Editing a minibinder against a zinc uptake regulator

The target is the zinc uptake regulator of Hyphomicrobiales, a transcriptional regulator of the Fur family.

Target sequence: MTAQHTADVHHDHDHCEGHGVSLHEHPVKLTPGRKIILDLLCSAAKPLGAYDMIDRVADATGKRPAPISVYRALDFLLENGLVHRLSSRNTFVACGHRHAATDPLVFLICDVCGKVSEETSAELGSCLEAVAKGAHFTRKSQVIEVSGVCASCAKA

The starting binder is an 83-residue helical protein: GREERRYERILLYYLGRYFNNPGFVRNPRRGNREFLRYLRDRRFRRYFRRLLRRARRDALEDPEDREEDLRIIREFYRLLDSA

Folding the sequences together gives this model.
Amino acid sequence: MTAQHTADVHHDHDHCEGHGVSLHEHPVKLTPGRKIILDLLCSAAKPLGAYDMIDRVADATGKRPAPISVYRALDFLLENGLVHRLSSRNTFVACGHRHAATDPLVFLICDVCGKVSEETSAELGSCLEAVAKGAHFTRKSQVIEVSGVCASCAKA
Amino acid sequence: GREERRYERILLYYLGRYFNNPGFVRNPRRGNREFLRYLRDRRFRRYFRRLLRRARRDALEDPEDREEDLRIIREFYRLLDSA
């Protein structure tokens, strides 16, 4: 799994490009409304809430969208794995990599600057499965969010 | 102005819950008493109807999801009518 780079937003290392990102074929149809939302999340320095997205769409298009319309676009993008919800923050982030469906995603969220790194680990996936199995619990999904301080903010 | 921004934040919260659990709209008494109270408030209802009209406009401009968007909008109109 290729780690997400923190470089320019125009690099092929994340879903933000939405096209022949290296090994990606995207059969997903991006209507203008969906594309605007995805582009905003891809270009954002940190995760955005739905309210922030309404303001940014209004700024970009001159027209304030209905909240329902924003959530419909987000729902589509979430369903197709192009964005992720950070439940602890009520925010959304563009997906940085293509991931195997079985690997858990871990979001490392900096409490100081708000930036997020997306990590994954097959070993963590195995541990979660063992825990669920030992409790006779059927695992459906997981959200792993870790609060902390990034290296840049730790030096400040 | 500010009242509309407050209503927008309230609506965004409950829309988030709807998209996590669509049954919430069909059976609102199950844990959504606060939202039902807002739906009986005349000023909130007027605001919400205005937003549904905008959502309909947005849906008509996006033919790919038009039918599904209009179905969801109709569910919210039914919710308003039943409150």

The site centers on target P67, I68 and Y71, with Y51 and I54 on a neighboring helix and the basic residues K29, R34, K63, R64 and R72 around them. All structures and binding outcomes here come from computation, not experiment. Each design is compared with the parent, the best sequence so far, and its edits are kept only if it becomes the new parent. Edits always refer to binder residues.

1. E8A + F19R + N20F. The modelled interaction gets weaker, and the complex can no longer be placed reliably. In the parent, binder E8 forms a salt bridge with target R64, and binder F19 rests against target Y71, R72 and D75. Alanine cannot make that bridge, and arginine at 19 would bring positive charge near target R72. Either could be costly.

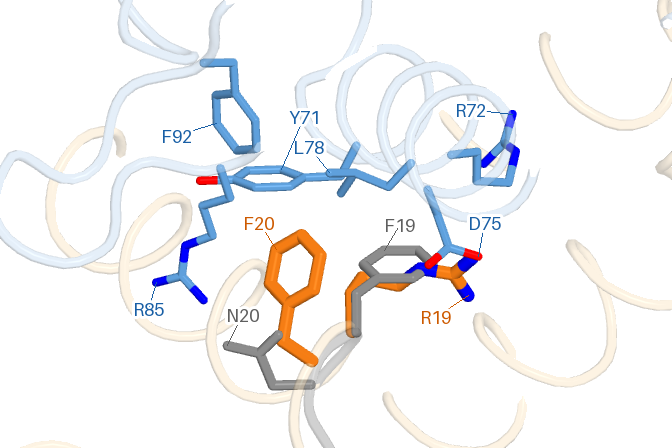
F19R and N20F near target Y71, R72, D75 and R85, with old side chains gray, new ones orange and target residues blue. Dashes in these pictures mark polar contacts in a single prediction; the text goes by what most predictions agree on, which may be fewer bonds.

2. F48M + L52I + A55L. Predicted affinity falls, again without a dependable bound structure. All three positions lie in helix 4 near target I68, which A55 contacts and the other two only graze. Leucine may need more room than alanine leaves, but there are no new contacts to check this against.

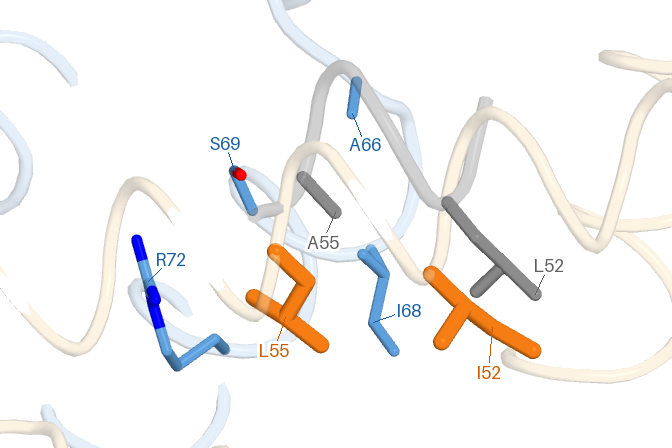
A55L and L52I beside target A66, I68, S69 and R72.

3. L51Q + D62N. This design is expected to be a much stronger binder and becomes the parent. Binder Q51 lies against target P67 as leucine did, while N62 in the loop mostly lets go of target T31. In helix 1, binder L11 now meets target P67 and binder L12 reaches target A50. That helix may be seated more snugly, though such small changes do not fully explain the gain or show which edit causes it.

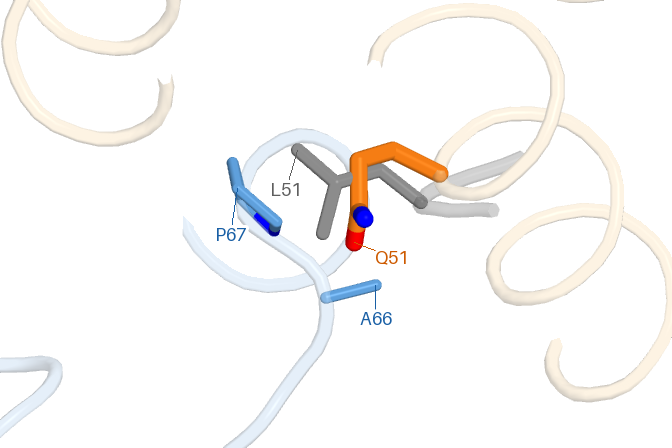
L51Q with target A66 and P67.

4. G16E + A55E. Predicted affinity falls sharply. Binder E16 leans on target Y71 and hydrogen-bonds to target N90, while E55 bonds to the backbone of target S69 and pairs with target R72. However, the hydrogen bonds from binder L12 to target Y71 and from binder D58 to target S69 disappear. Enlarging two small residues seems to disturb the surrounding fit by more than the new bonds repay.

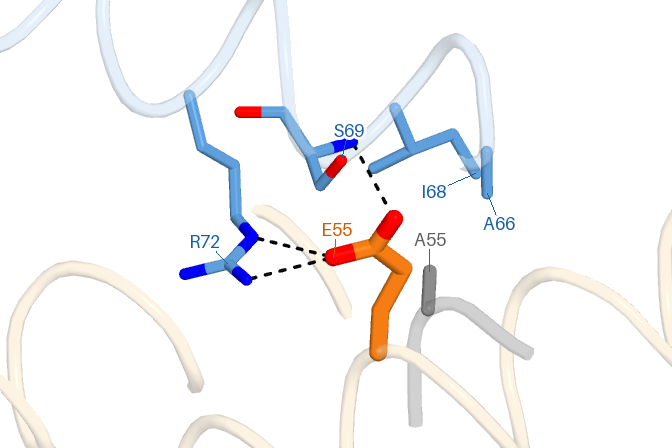
A55E among target A66, I68, S69 and R72.

5. E8Y + A55H. The modelled interaction gets much weaker. Binder Y8 spreads over target Y51, I54, R64 and P67, but its link to R64 is now a hydrogen bond instead of a salt bridge. Binder H55 reaches target S69 and R72, while binder L11 leaves target P67. The lost charge pair and crowding by the rings are both plausible causes.

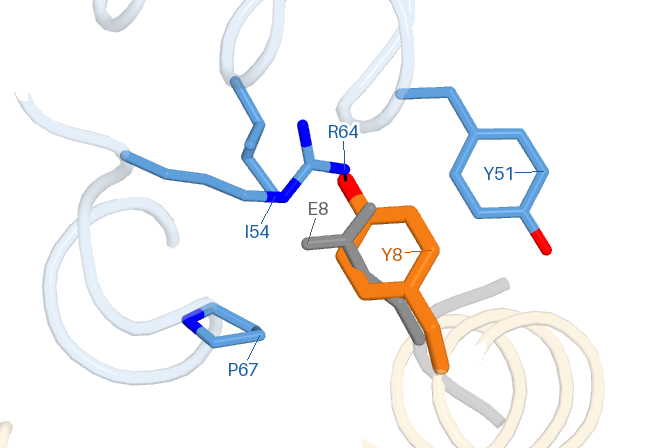
E8Y with target Y51, I54, R64 and P67.

6. N20Q + N32A + I73V. Predicted affinity is essentially unchanged, so the parent stays. Binder Q20 hydrogen-bonds to target R85 just as asparagine does, suggesting that either amide will serve. Binder positions 32 and 73 make no lasting contact with the target before or after.

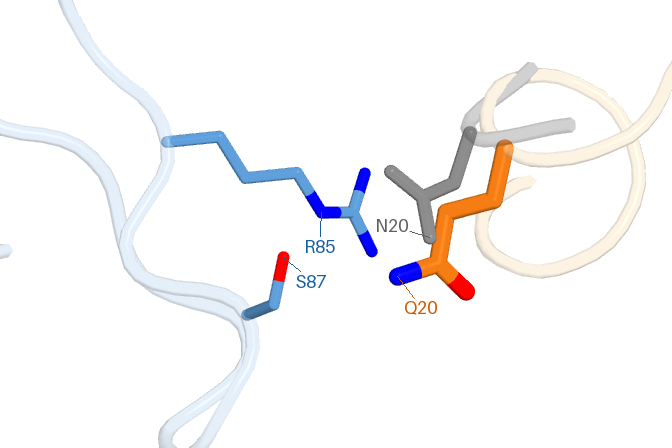
N20Q next to target R85 and S87.

7. R5E + R54E + I72V. The modelled interaction holds about level, and the edits are dropped. Binder E5 removes a positive charge from beside target R64 but also loses contact with it. Binder E54 exchanges a hydrogen bond to the backbone of target R64 for a salt bridge with target K63, and V72 still touches target R72. Gains and losses may simply cancel.

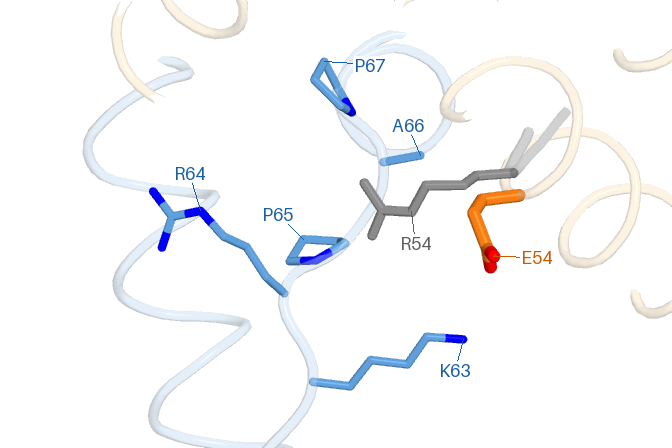
R54E along the target stretch from K63 to P67.

8. L11Q + Q51Y. A much weaker binder is expected. Glutamine at binder position 11 only brushes target P67, which leucine covered. Binder Y51 keeps contact with that proline and adds a hydrogen bond to the backbone of target I68, yet binder E8 slips off target I54. The loss of nonpolar cover, the larger ring or both may unseat helix 1.

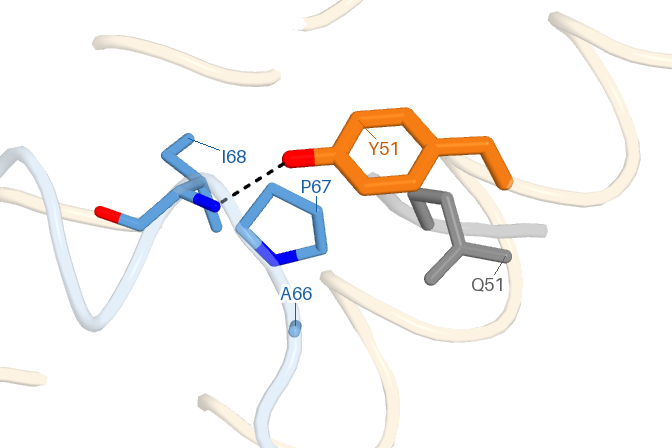
Q51Y beside target A66, P67 and I68.

9. I10R + L12F + G16E. Predicted affinity falls. Binder F12 touches the same target residues as leucine (A50, Y51, I54, P67 and Y71) but loses the backbone hydrogen bond to Y71. Binder E16 again bonds to target N90, and position 10 stays clear of the target. Binder E8 parts from target I54, hinting that the added bulk shifts the helix.

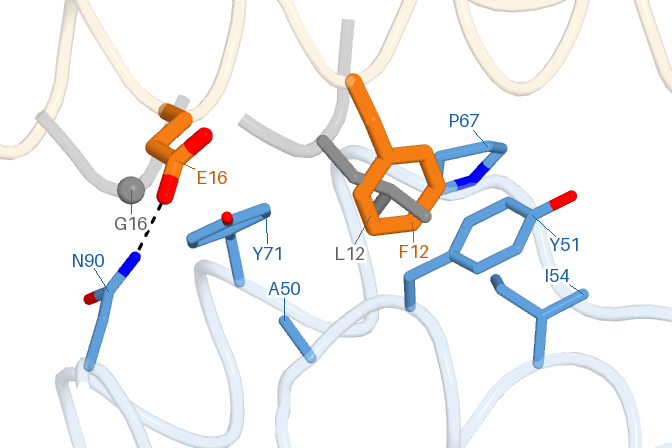
L12F and G16E with target A50, Y51, I54, P67, Y71 and N90.

10. G16P + N20Q. The modelled interaction becomes far weaker. Binder P16 presses against target Y71, and Q20 loses the hydrogen bond to target R85. Since N20Q was tolerated in design 6, proline is the likelier cause: it cannot donate a backbone hydrogen bond and tends to kink a helix.

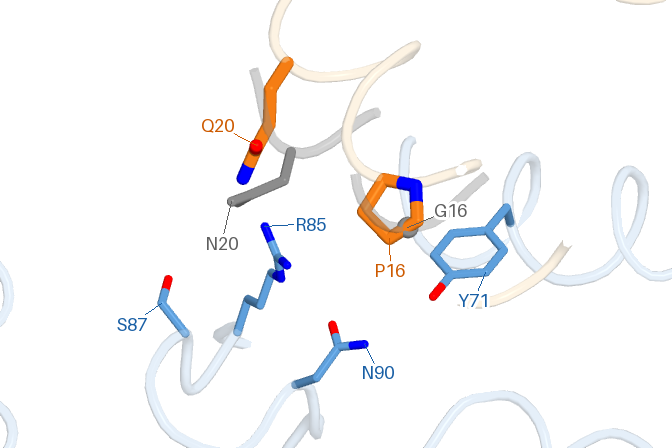
G16P and N20Q near target Y71, R85, S87 and N90.

11. E64D + D65E. This design is expected to bind about as well as the parent, which remains in place. The shorter binder D64 keeps a salt bridge with target R34 but loses target K29. The longer E65 pairs with target R34 and R72 and touches target F76, but approaches the like charge of target E79. The loop appears to trade contacts for no net benefit.

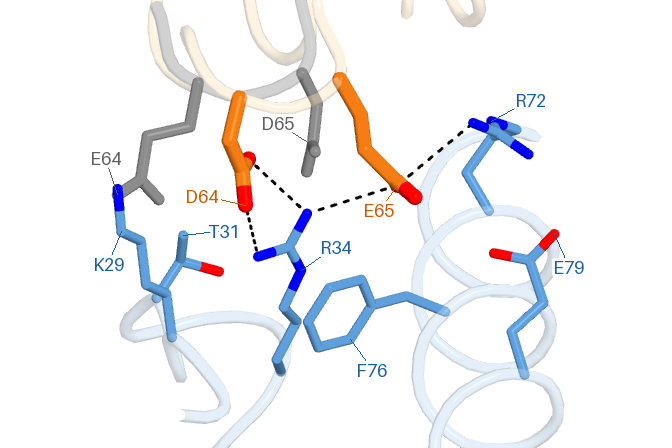
D65E and E64D among target K29, T31, R34, R72, F76 and E79.

12. R54Y + A55I. Predicted affinity drops steeply. Binder Y54 gives up arginine's contacts with target A66 and the R64 backbone. Binder I55 still meets target I68, but binder L52 pulls away from it and binder D58 loses its bond to target S69. Design 7 tolerated the loss of the arginine, so crowding at 55 is the more likely explanation.

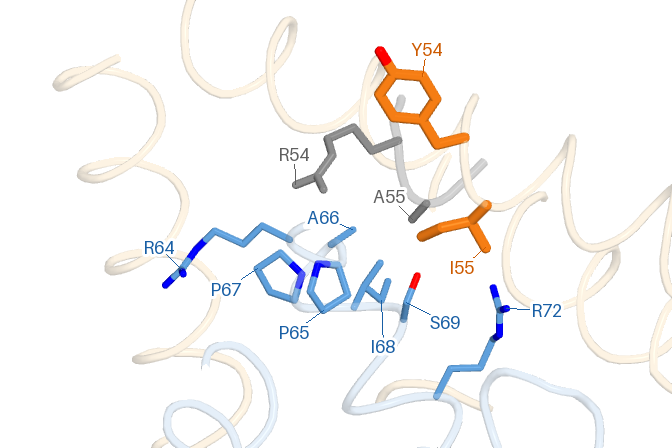
A55I and R54Y with target R64 through S69, and R72.

13. L12E + D58P + D65S. The result is expected to be a weaker binder. Binder E12 hydrogen-bonds to target Y71 but abandons target I54 and P67, a nonpolar surface ill suited to a charge. Binder P58 loses the bond to target S69 and may strain helix 4. Binder S65 reduces the salt bridge with target R34 to a hydrogen bond. Any of these could contribute.

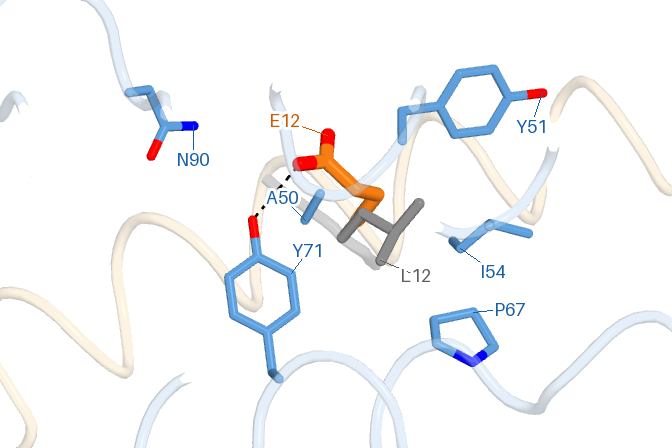
L12E with target A50, Y51, I54, P67, Y71 and N90.

14. L15F + E68Q. The modelled interaction weakens. Binder F15 contacts target P67, I68 and Y71 just as leucine does, and binder Q68 gains a hydrogen bond to target R72. Target I68 loses binder L52 and picks up binder F76. The ring may fit less neatly, or the lost negative charge may matter; the contacts do not settle it.

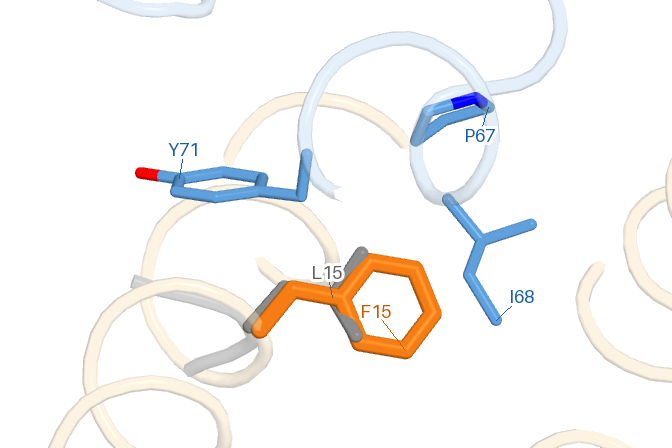
L15F against target P67, I68 and Y71.

15. E64V + I73V + R78E. Predicted affinity rises, and this design becomes the parent. Binder V64 gives up salt bridges with target K29 and R34, and instead rests against target K29 and F76. Binder D65 now also reaches target R72 and F76, and binder D69 pairs with target R34, although binder L12 loses target A50 and its bond to target Y71. Valine may settle the loop on a nonpolar spot. Positions 73 and 78 stay off the target, but R78E could help by making the binder less positive opposite a basic site.

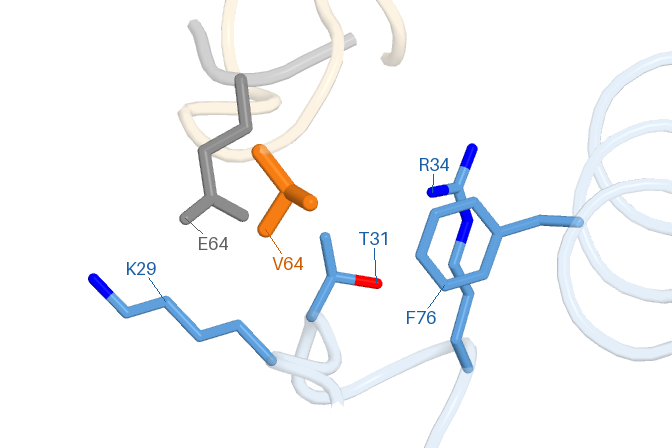
E64V with target K29, T31, R34 and F76.

16. R5N + F19H + R54Q. A weaker binder is expected. Binder H19 hydrogen-bonds to target D75 and shifts toward target L78 and F92, leaving target R72. Binder N5 and Q54 both lose contact with target R64. As both arginines were replaced without a net loss in design 7, the more polar ring at 19 is the main suspect.

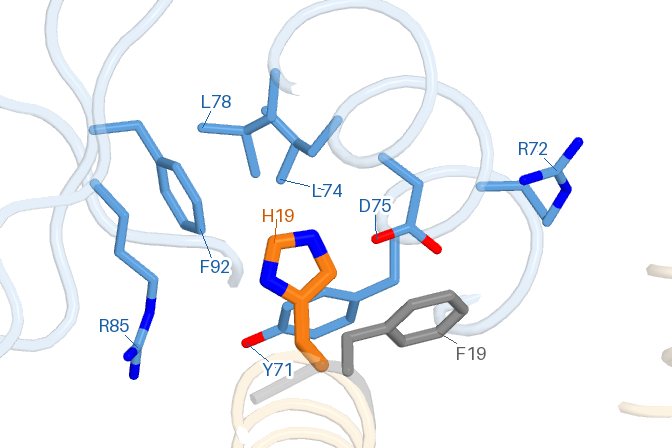
F19H among target Y71, R72, D75, L78 and F92.

17. E8Y + L12F + F19N. Predicted affinity falls a long way. Binder Y8 has no salt bridge with target R64, and N19 loses phenylalanine's hold on target Y71, R72 and D75. Binder F12 adds target A50, but binder R9 leaves target Y51. Extra aromatic surface early in helix 1 does not seem to replace what is lost.

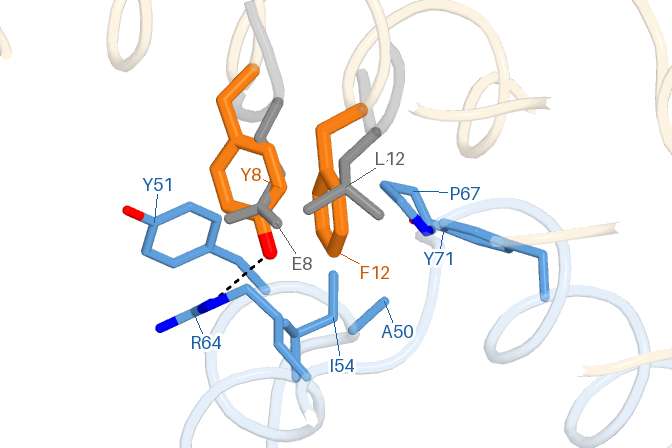
L12F and E8Y with target A50, Y51, I54, R64, P67 and Y71.

18. R5M + L15R. The modelled interaction gets much weaker, and no trustworthy bound arrangement emerges. In the parent, binder L15 sits against target P67, I68 and Y71, where a long, charged side chain would be hard to bury. That probably matters more than the change at position 5, at the edge of the interface.

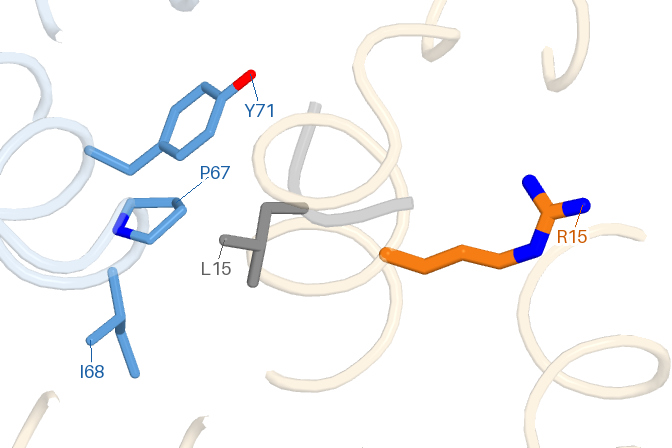
L15R beside target P67, I68 and Y71.

19. F19Y + F48L + I72V. Predicted affinity falls. Binder Y19 keeps target Y71 and D75 but loses target R72. Binder L48 only skims target I68, as before, and V72 retains its contact with target R72. With I72V tolerated in design 7, the added hydroxyl may be responsible, though F48L could also alter the binder's own packing.

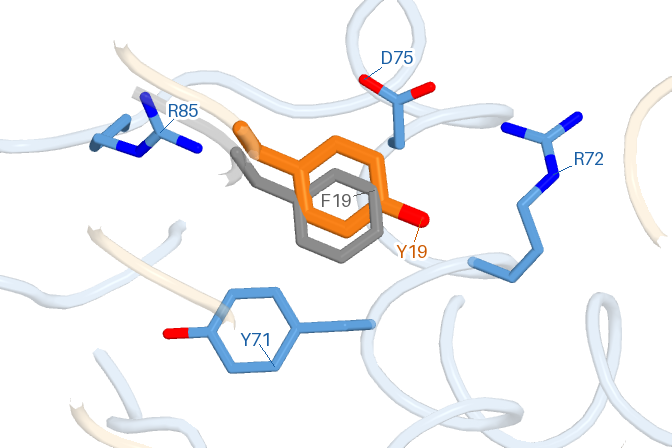
F19Y with target Y71, R72, D75 and R85.

The best overall is design 15, which carries L51Q + D62N + E64V + I73V + R78E. It is expected to be a much stronger binder than the start, and its interface is predicted with confidence.

Final sequence: GREERRYERILLYYLGRYFNNPGFVRNPRRGNREFLRYLRDRRFRRYFRRQLRRARRDALENPVDREEDLRIVREFYELLDSA

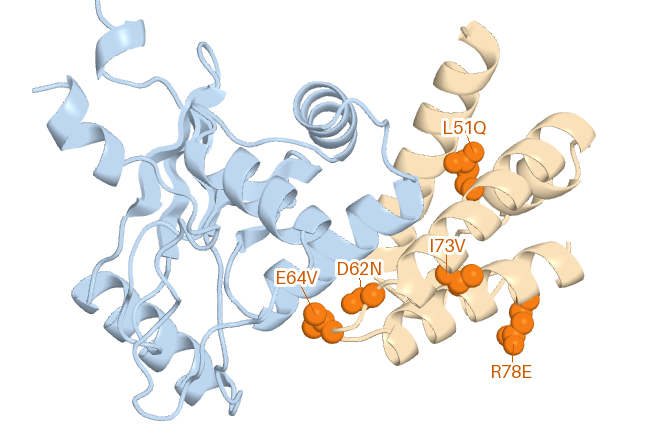
The whole final complex, with the target pale blue, the binder pale orange and side chains that differ from the start as orange spheres.

Because edits came in groups, preferences at single positions are inferences. The predictions favor a nonpolar face on binder helix 1: leucines at 11, 12 and 15 over the target patch of Y51, I54, P67, I68 and Y71, and phenylalanine at 19 against target Y71 and R72. They favor small residues at binder 16 and 55, glutamine at 51 beside target P67, and valine at 64 near target F76.

Around this core, the predictions favor acidic side chains facing the target's arginines: binder E8 for target R64, and binder D65 and D69 for target R34 and R72. Binder D58 supplies a hydrogen bond to target S69, and an amide at binder 20 suits target R85. They disfavor charge or extra bulk on the leucine face, more polar residues at 19, larger ones at 16 or 55, and proline in the contacting helices, even when the edit adds a hydrogen bond.